# Side-chain replacements in a minibinder against SoxS

The target is the regulatory protein SoxS from Alphaproteobacteria.

Target sequence: MMSRFTATLFLLLAFAGSAKAAELIMYEQAGCAWCKRFNAEIAPAWPKTEQGKRAPLRRVDIHEPVPEDLANIAIERFTPTFVLVEEGKEIARLRGYPGDEFFWHLIDDMLAKLDQ

Starting binder sequence: DIDLEKYAFEFLDLADEGKEEEIEKLIKKLGIDVSLEEFMEEYNDYKRTGAAHDFIAFIFTLMYMAGNPPPKHQKEMFKAYKKVVKKYKKRQQ

Here is the predicted structure of the unmutated complex.
Amino acid sequence: MMSRFTATLFLLLAFAGSAKAAELIMYEQAGCAWCKRFNAEIAPAWPKTEQGKRAPLRRVDIHEPVPEDLANIAIERFTPTFVLVEEGKEIARLRGYPGDEFFWHLIDDMLAKLDQ
Amino acid sequence: DIDLEKYAFEFLDLADEGKEEEIEKLIKKLGIDVSLEEFMEEYNDYKRTGAAHDFIAFIFTLMYMAGNPPPKHQKEMFKAYKKVVKKYKKRQQ
């Protein structure tokens, strides 16, 4: 009697490795005029862009205690400062806000480092 | 119109030569709101990491924040930035 059971179990290894989320940390403070410029020019669009989906914006007030998950990031007092972080590790940093058009160019260079 | 390439190289030359007093004078001349200490922190980061383009981007950002260039000239600023990065890196070889 020929075995009709040759159910070769095709184990498709769906590699479900999580893409590691990045964050764009914005160091800010009250009274920061250039933080206000960023908030007007970039921040409203950020979550709608591919850049913002890759690295959601997270704000850190420099006068508040450092969040524990950012304890290994160098302390920043210059505002605004933008730090690209992946799994608690600093990938790149941009001190200052260079205007909307130049910001997009610099941030794209920073985000490209996630693919290296 | 301010000569962005000229002043960017002036900052780079002064920083590479350790002429901190002259850097502070240039900061004040251009109306840049940054301390010498903050400026030198970014330069020292570049020297530690080798990332000259980050330090040059900081210089251009500071000049923009001081009101140079006007908004209609931002494409010219990015072109000047790329040119300075290319020339400076070639000098360092």
């Amino acid at each position: 009697m020929m075995s009709r059971f040759t159910a070769t179990l095709f184990l498709l290894l769906a590699f479900a490795g999580s893409a590691k989320a990045a964050e764009l940390i914005m160091y800010e403070q009250a009274g920061c005029a250039w933080c206000k410029r960023f908030n007007a020019e970039i921040a409203p669009a950020w979550p709608k862009t591919e850049q913002g989906k890759r690295a959601p914006l997270r704000r850190v007030d420099i006068h508040e205690p450092v969040p524990e998950d950012l304890a290994n990031i160098a302390i920043e007092r210059f505002t605004p400062t933008f730090v690209l972080v992946e799994e608690g590790k600093e990938i790149a940093r941009l001190r200052g806000y260079p205007g909307d058009e130049f910001f997009w160019h610099l941030i794209d260079d920073m985000l490209a480092k996630l693919d290296q | 119109d301010i000569d962005l390439e000229k002043y960017a190289f002036e900052f780079l030359d002064l920083a590479d030569e350790g002429k901190e007093e002259e850097i502070e004078k240039l900061i004040k001349k251009l109306g840049i709101d940054v301390s010498l200490e903050e400026f030198m922190e970014e330069y020292n980061d570049y020297k530690r990491t080798g990332a000259a383009h980050d330090f040059i981007a900081f210089i251009f950002t500071l000049m923009y924040m001081a009101g140079n260039p006007p908004p209609k000239h931002q494409k010219e600023m990015f072109k000047a930035y790329k040119k300075v990065v290319k020339k400076y890196k070639k000098r360092q070889q």

All structures here are computed, so every effect on binding is a prediction rather than a measurement.

## Round 1: Phe78→Ile

Binder Phe78, in helix 5, rests against target Phe102 and His105. Its replacement with isoleucine is predicted to improve binding greatly, and the variant becomes the parent sequence, the baseline for further replacements. Ile78 contacts target Glu101 and Phe102, suggesting that a compact aliphatic group fits here more easily than a ring.

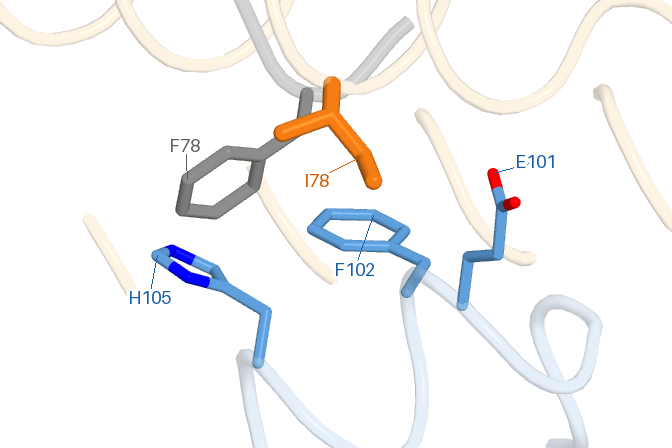
Phe78→Ile, with the old side chain in gray, the new in orange, and target Glu101, Phe102 and His105 in blue. Here and below, any dashes link polar atoms that lie close in one sampled model; a bond that most other predictions lack is treated as absent in the text.

## Round 2: Glu42→Ala

Alanine replaces binder Glu42, which forms a salt bridge from helix 3 to target Arg95. Predicted binding improves, and the replacement is kept. Ala42 packs against Arg95, while binder Glu38 and Phe58 gain contact with target Phe78. Since binder Asp45 already pairs with Arg95, close packing may be worth more than a second carboxylate.

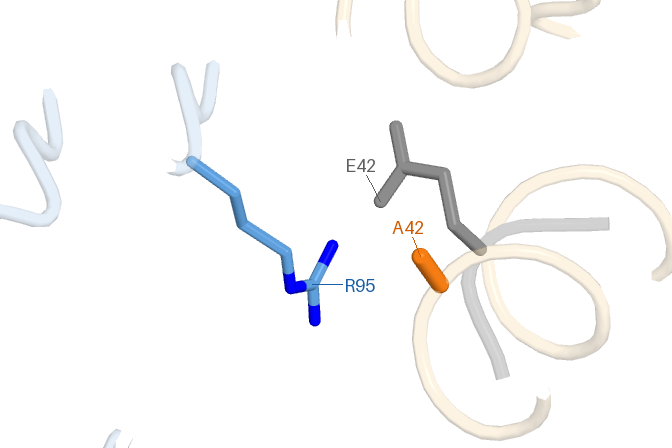
Glu42→Ala beside target Arg95.

## Round 3: Ala42→Tyr/Met77→Phe

Aromatic residues replace binder Ala42, next to target Arg95, and Met77 of helix 5, next to target Phe102. The pair is predicted to impair binding severely and is dropped. Both contacts persist and Tyr42 hydrogen-bonds to target Glu76, but binder Glu38 leaves target Phe78. Crowding is plausible, though neither replacement can be blamed individually.

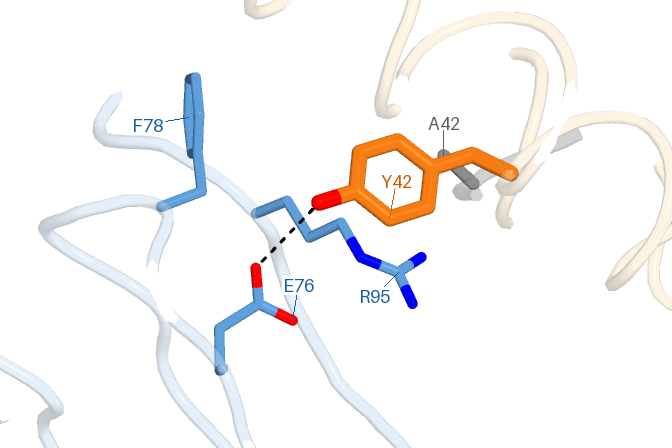
Ala42→Tyr with target Glu76, Phe78 and Arg95.

## Round 4: Glu38→Leu/Met65→His

Binder Glu38 in helix 3 touches target Phe78, while Met65 in helix 4 spans target Trp34, Phe78 and Gly96. With leucine and histidine in their places, predicted binding is about the same, and the parent sequence stands. Leu38 contacts target Arg77 and Phe78. His65 loses Gly96 but hydrogen-bonds to the backbone of target Tyr97, perhaps an even exchange.

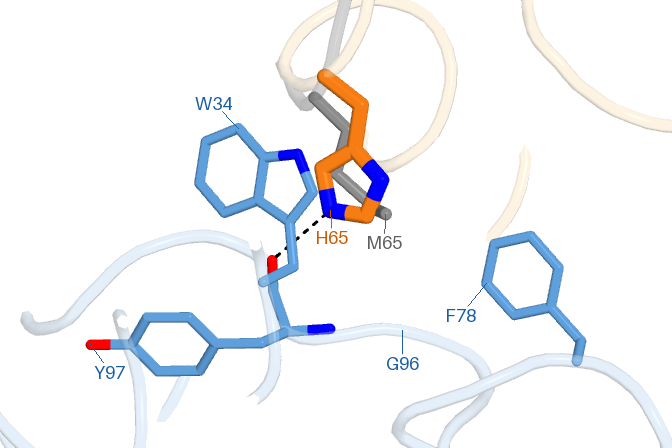
Met65→His among target Trp34, Phe78, Gly96 and Tyr97.

## Round 5: Met65→Asn

Asparagine now replaces binder Met65 at its contact with target Trp34, Phe78 and Gly96. The change is predicted to be roughly neutral and is not adopted. Asn65 packs only against Trp34 but, like histidine, bonds to the target Tyr97 backbone, which may compensate for the smaller nonpolar surface.

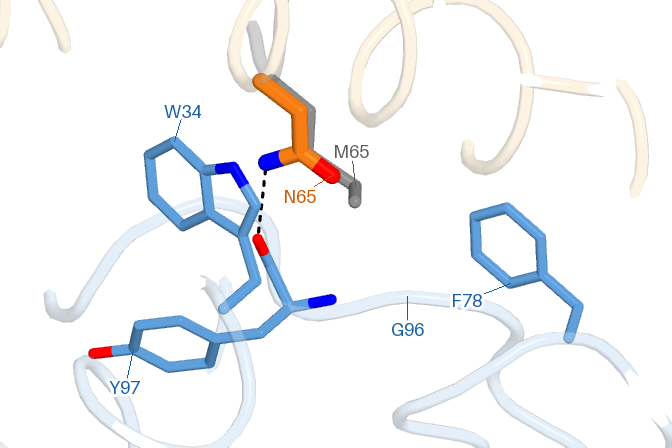
Met65→Asn among target Trp34, Phe78, Gly96 and Tyr97.

## Round 6: Glu38→Leu/Tyr81→Trp

Leucine again replaces binder Glu38 beside target Phe78, and tryptophan replaces Tyr81, which reaches from helix 5 to target Phe102 and Leu106. Predicted binding hardly moves, so neither is kept. Both retain those contacts and Trp81 adds target His105, but binder Phe58 loses target Phe78. The gains and losses may cancel.

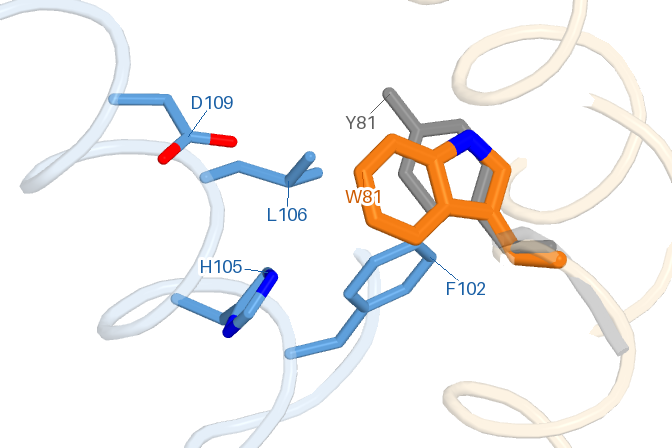
Tyr81→Trp with target Phe102, His105, Leu106 and Asp109.

## Round 7: Gln74→Asn

Binder Gln74, in helix 5, packs against target Gly99 and Glu101 and hydrogen-bonds to the Asp100 side chain and the backbone of Asp100, Glu101 and Phe102. Shortening it to asparagine is predicted to impair binding sharply, and glutamine stays. The variant cannot be placed reliably on the target. With one methylene fewer, the amide probably falls short of the backbone groups at the start of the target helix.

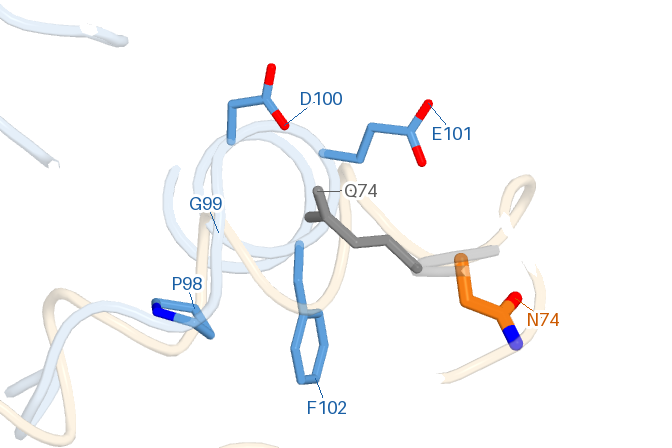
Gln74→Asn laid onto the parent pose, with target Pro98 through Phe102.

## Round 8: Asp45→Leu/Ala57→Thr

Binder Asp45 in helix 3 forms a salt bridge with target Arg95, and Ala57 in helix 4 touches target Leu106. Replacing them with leucine and threonine greatly impairs predicted binding, and both are discarded. The binder shifts, leaving Leu45 without a stable partner and Thr57 just grazing target Pro98. The lost charge pair, the added bulk at 57, or both could be responsible.

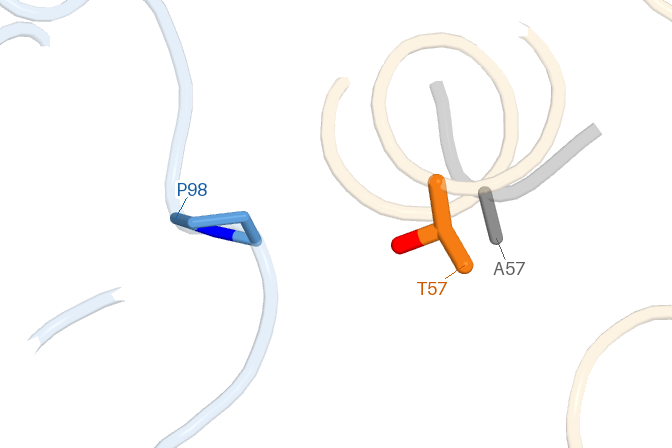
Ala57→Thr near target Pro98, with the old binder laid onto the new pose.

## Round 9: Phe60→Glu

Glutamate replaces binder Phe60, a helix 4 residue lying against target Phe102. A large loss of binding is predicted, so the parent sequence is retained. No dependable bound arrangement emerges, but exchanging a ring for a carboxylate likely removes hydrophobic packing and puts a charge where it is costly to bury.

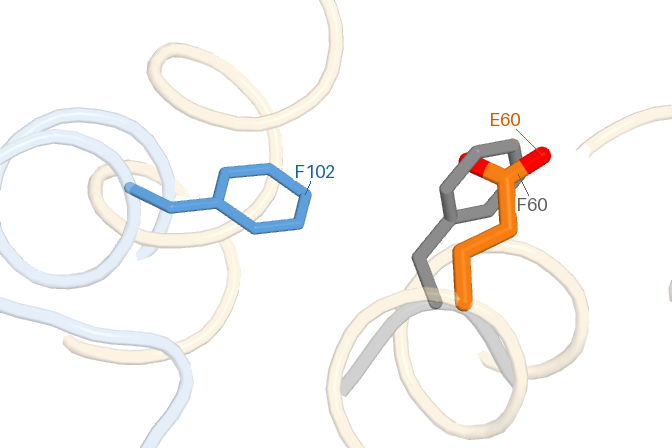
Phe60→Glu laid onto the parent pose beside target Phe102.

## Round 10: Met65→Leu

Binder Met65, which covers target Trp34, Phe78 and Gly96, becomes leucine. This replacement is predicted to impair binding strongly and is rejected. Leu65 reaches only Trp34, and binder Thr61 loses target Tyr97. Branched leucine seems to offer neither the flexible reach of methionine nor the compensating hydrogen bond of histidine and asparagine.

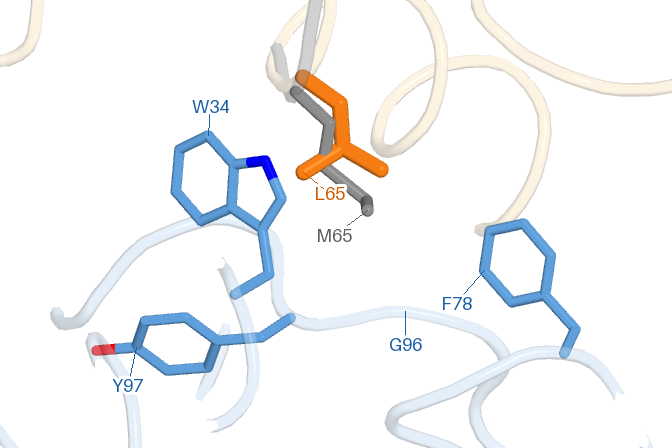
Met65→Leu among target Trp34, Phe78, Gly96 and Tyr97.

## Round 11: Lys75→Leu

Leucine replaces binder Lys75, the helix 5 salt-bridge partner of target Glu101. Predicted binding is far weaker, and lysine remains. The modelled placement is too uncertain to assign contacts, although losing the countercharge to Glu101 is a reasonable explanation.

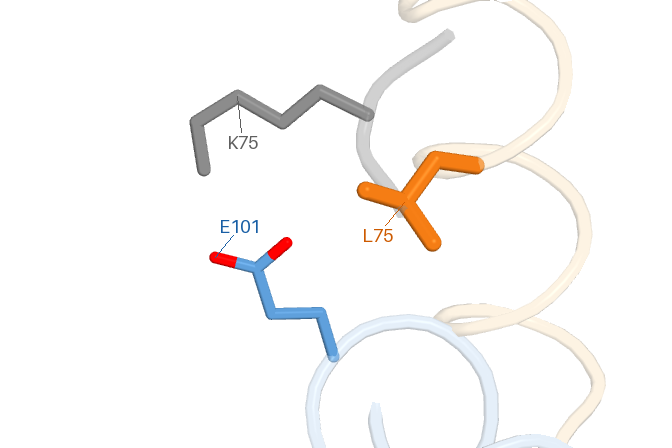
Lys75→Leu laid onto the parent pose beside target Glu101.

## Round 12: Gln74→Ile

Isoleucine takes the place of binder Gln74, which hydrogen-bonds to target Asp100, Glu101 and Phe102. The variant is set aside because it is predicted to impair binding severely. It has no reliable pose, and its new side chain cannot form hydrogen bonds. Together with asparagine, it suggests that both length and polarity matter here.

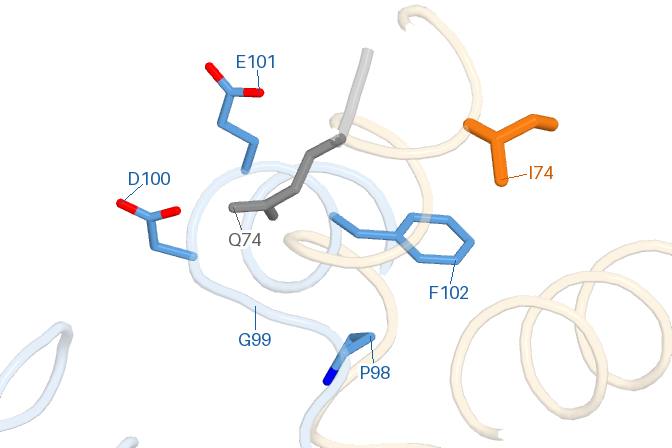
Gln74→Ile laid onto the parent pose, with target Pro98 through Phe102.

## Round 13: Lys90→Glu

Binder Lys90, late in helix 5, has no persistent target contact. Reversing its charge with glutamate leaves predicted binding essentially unchanged, and the parent sequence stands. Glu90 also lacks a partner, presumably lying too far from the target to matter.

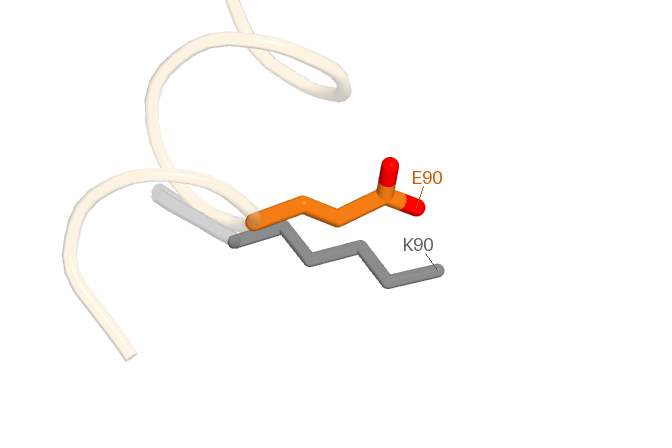
Lys90→Glu, with no target residue close enough to draw.

## Round 14: Thr61→Phe/Tyr81→Trp

Phenylalanine replaces binder Thr61, which sits in helix 4 against target Gly96, Tyr97 and Pro98, while tryptophan replaces Tyr81 beside target Phe102 and Leu106. The combination is predicted to impair binding and is not kept. Trp81 adds target His105. Phe61 adds target Trp34 and Phe78, but binder Leu62 and Met65 lose contact with that Phe78. Because Trp81 was tolerated in round 6, displacement of neighbors by Phe61 is the likelier cause, though it is not isolated.

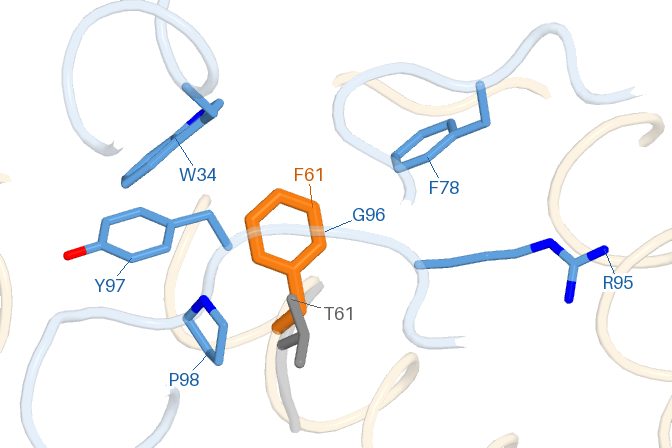
Thr61→Phe with target Trp34, Phe78 and Arg95 through Pro98.

## Round 15: Asp54→Glu/Pro69→Val

Binder Asp54 in helix 4 only brushes target Arg93 and Lys113, and binder Pro69, in a loop, makes no lasting contact. Glutamate and valine at these positions are predicted to improve binding, and both enter the parent sequence. Glu54 packs against Arg93 and bonds to its backbone, despite the like charge of nearby target Glu90, while binder His53 gains a hydrogen bond to Lys113. The longer side chain may explain the gain, but Val69, still off the interface, could contribute through the loop.

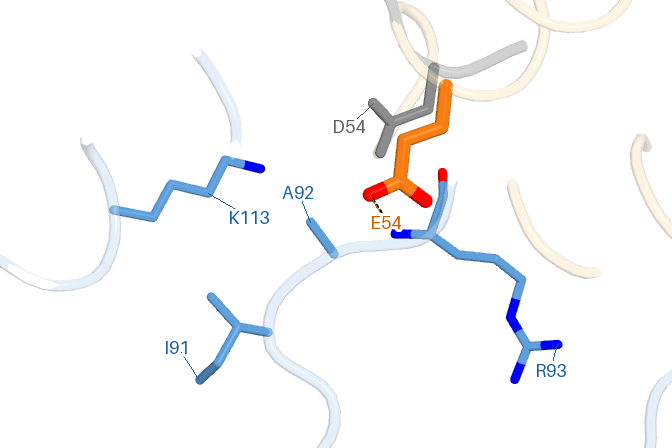
Asp54→Glu with target Ile91, Ala92, Arg93 and Lys113.

## Round 16: Thr61→Tyr

Tyrosine replaces binder Thr61 against the target loop from Gly96 to Pro98. Predicted binding is impaired, so threonine stays. Tyr61 adds target Trp34 and Phe78, while binder Leu62 and Met65 lose that Phe78 and Met65 also loses Gly96. As with phenylalanine, the ring appears to gain contacts at its neighbors' expense.

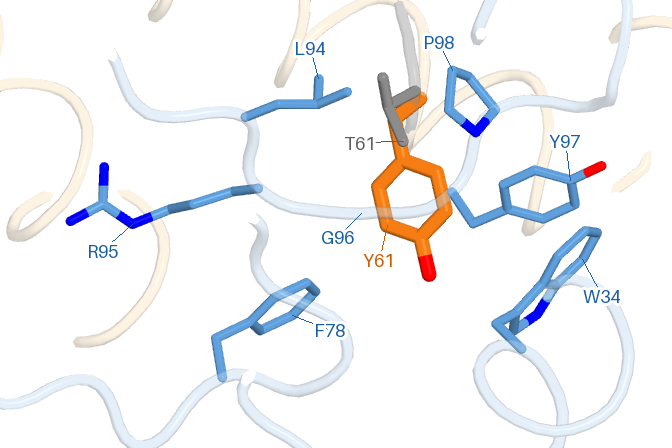
Thr61→Tyr with target Trp34, Phe78 and Leu94 through Pro98.

## Round 17: Glu54→Trp

Binder Glu54, bonded to the backbone of target Arg93, becomes tryptophan. Little difference in binding is predicted, and glutamate is retained. Trp54 lies against target Ala92, Leu106, Asp109 and Met110, but binder His53 loses target Lys113 and binder Phe60 loses target Phe102. The new packing seems only to offset what is given up.

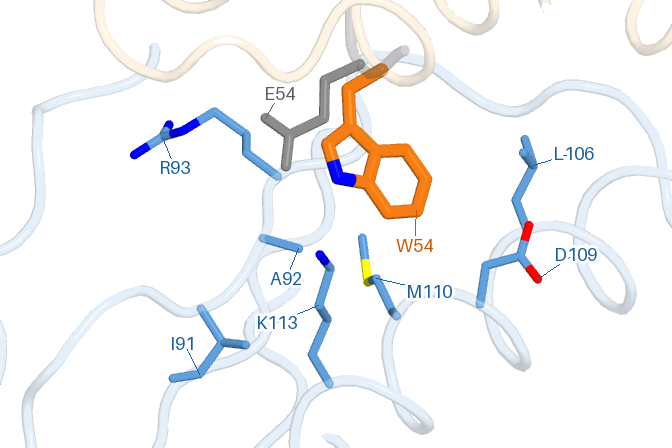
Glu54→Trp with target residues including Ala92, Arg93, Leu106, Asp109 and Met110.

## Round 18: Thr61→Val

Valine swaps a methyl for the hydroxyl of binder Thr61, beside target Gly96, Tyr97 and Pro98. It is predicted to impair binding and is not adopted. Val61 touches the same residues, so the contacts do not explain the loss.

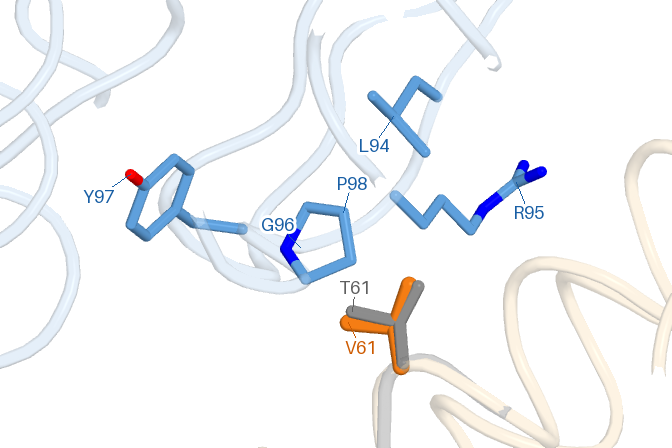
Thr61→Val against target Leu94 through Pro98.

## Round 19: Lys90→Glu

Glutamate again replaces binder Lys90, which remains clear of the target in the updated parent sequence. Predicted binding stays level, and the replacement is not kept. Glu90 makes no stable contact, consistent with a position outside the interface.

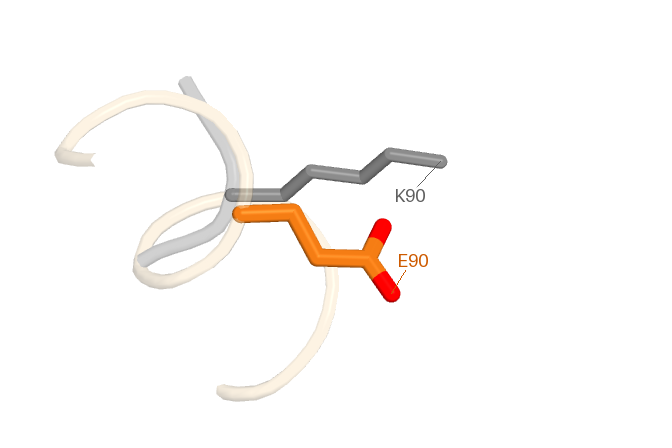
Lys90→Glu, with no target residue near enough to show.

## The final design and what the target favors

The best variant carries Glu42→Ala/Asp54→Glu/Pro69→Val/Phe78→Ile. Its interface is modelled with confidence, and it is predicted to bind far better than the starting design.

Final binder sequence: DIDLEKYAFEFLDLADEGKEEEIEKLIKKLGIDVSLEEFMEAYNDYKRTGAAHEFIAFIFTLMYMAGNVPPKHQKEMIKAYKKVVKKYKKRQQ

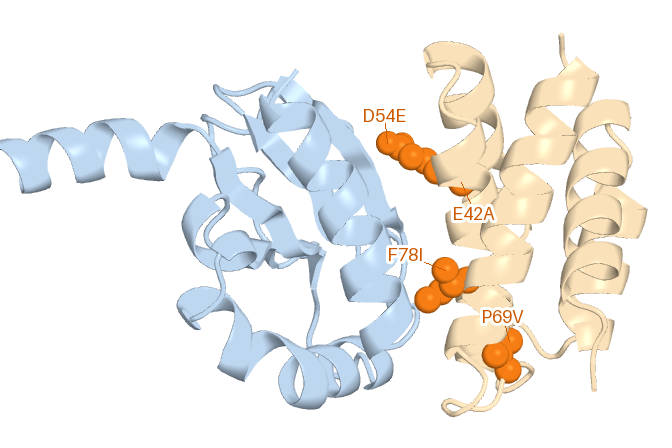
The final complex, with the target in pale blue, the binder in pale orange and side chains that differ from the start as orange spheres.

The predictions favor a binder that meets target Asp100 to Phe102 with a full-length glutamine at 74 and a lysine at 75, and surrounds target Phe102 with Phe60, Met77, Tyr81 and a compact Ile78. Against the target loop from Gly96 to Pro98, they favor small, polar threonine at binder position 61, with either methionine or a side chain that can bond to the target backbone at 65. Target Arg95 is best served by binder Ala42 and Asp45, and Glu54 beside target Arg93 is favored in combination with Val69.

The predictions disfavor shortening Gln74, nonpolar replacements at 74 or 75, a carboxylate at 60, rings or valine at 61, and leucine at 65, as well as the pairs Tyr42/Phe77 and Leu45/Thr57. They give little reward to a larger side chain whose new contacts cost its neighbors theirs.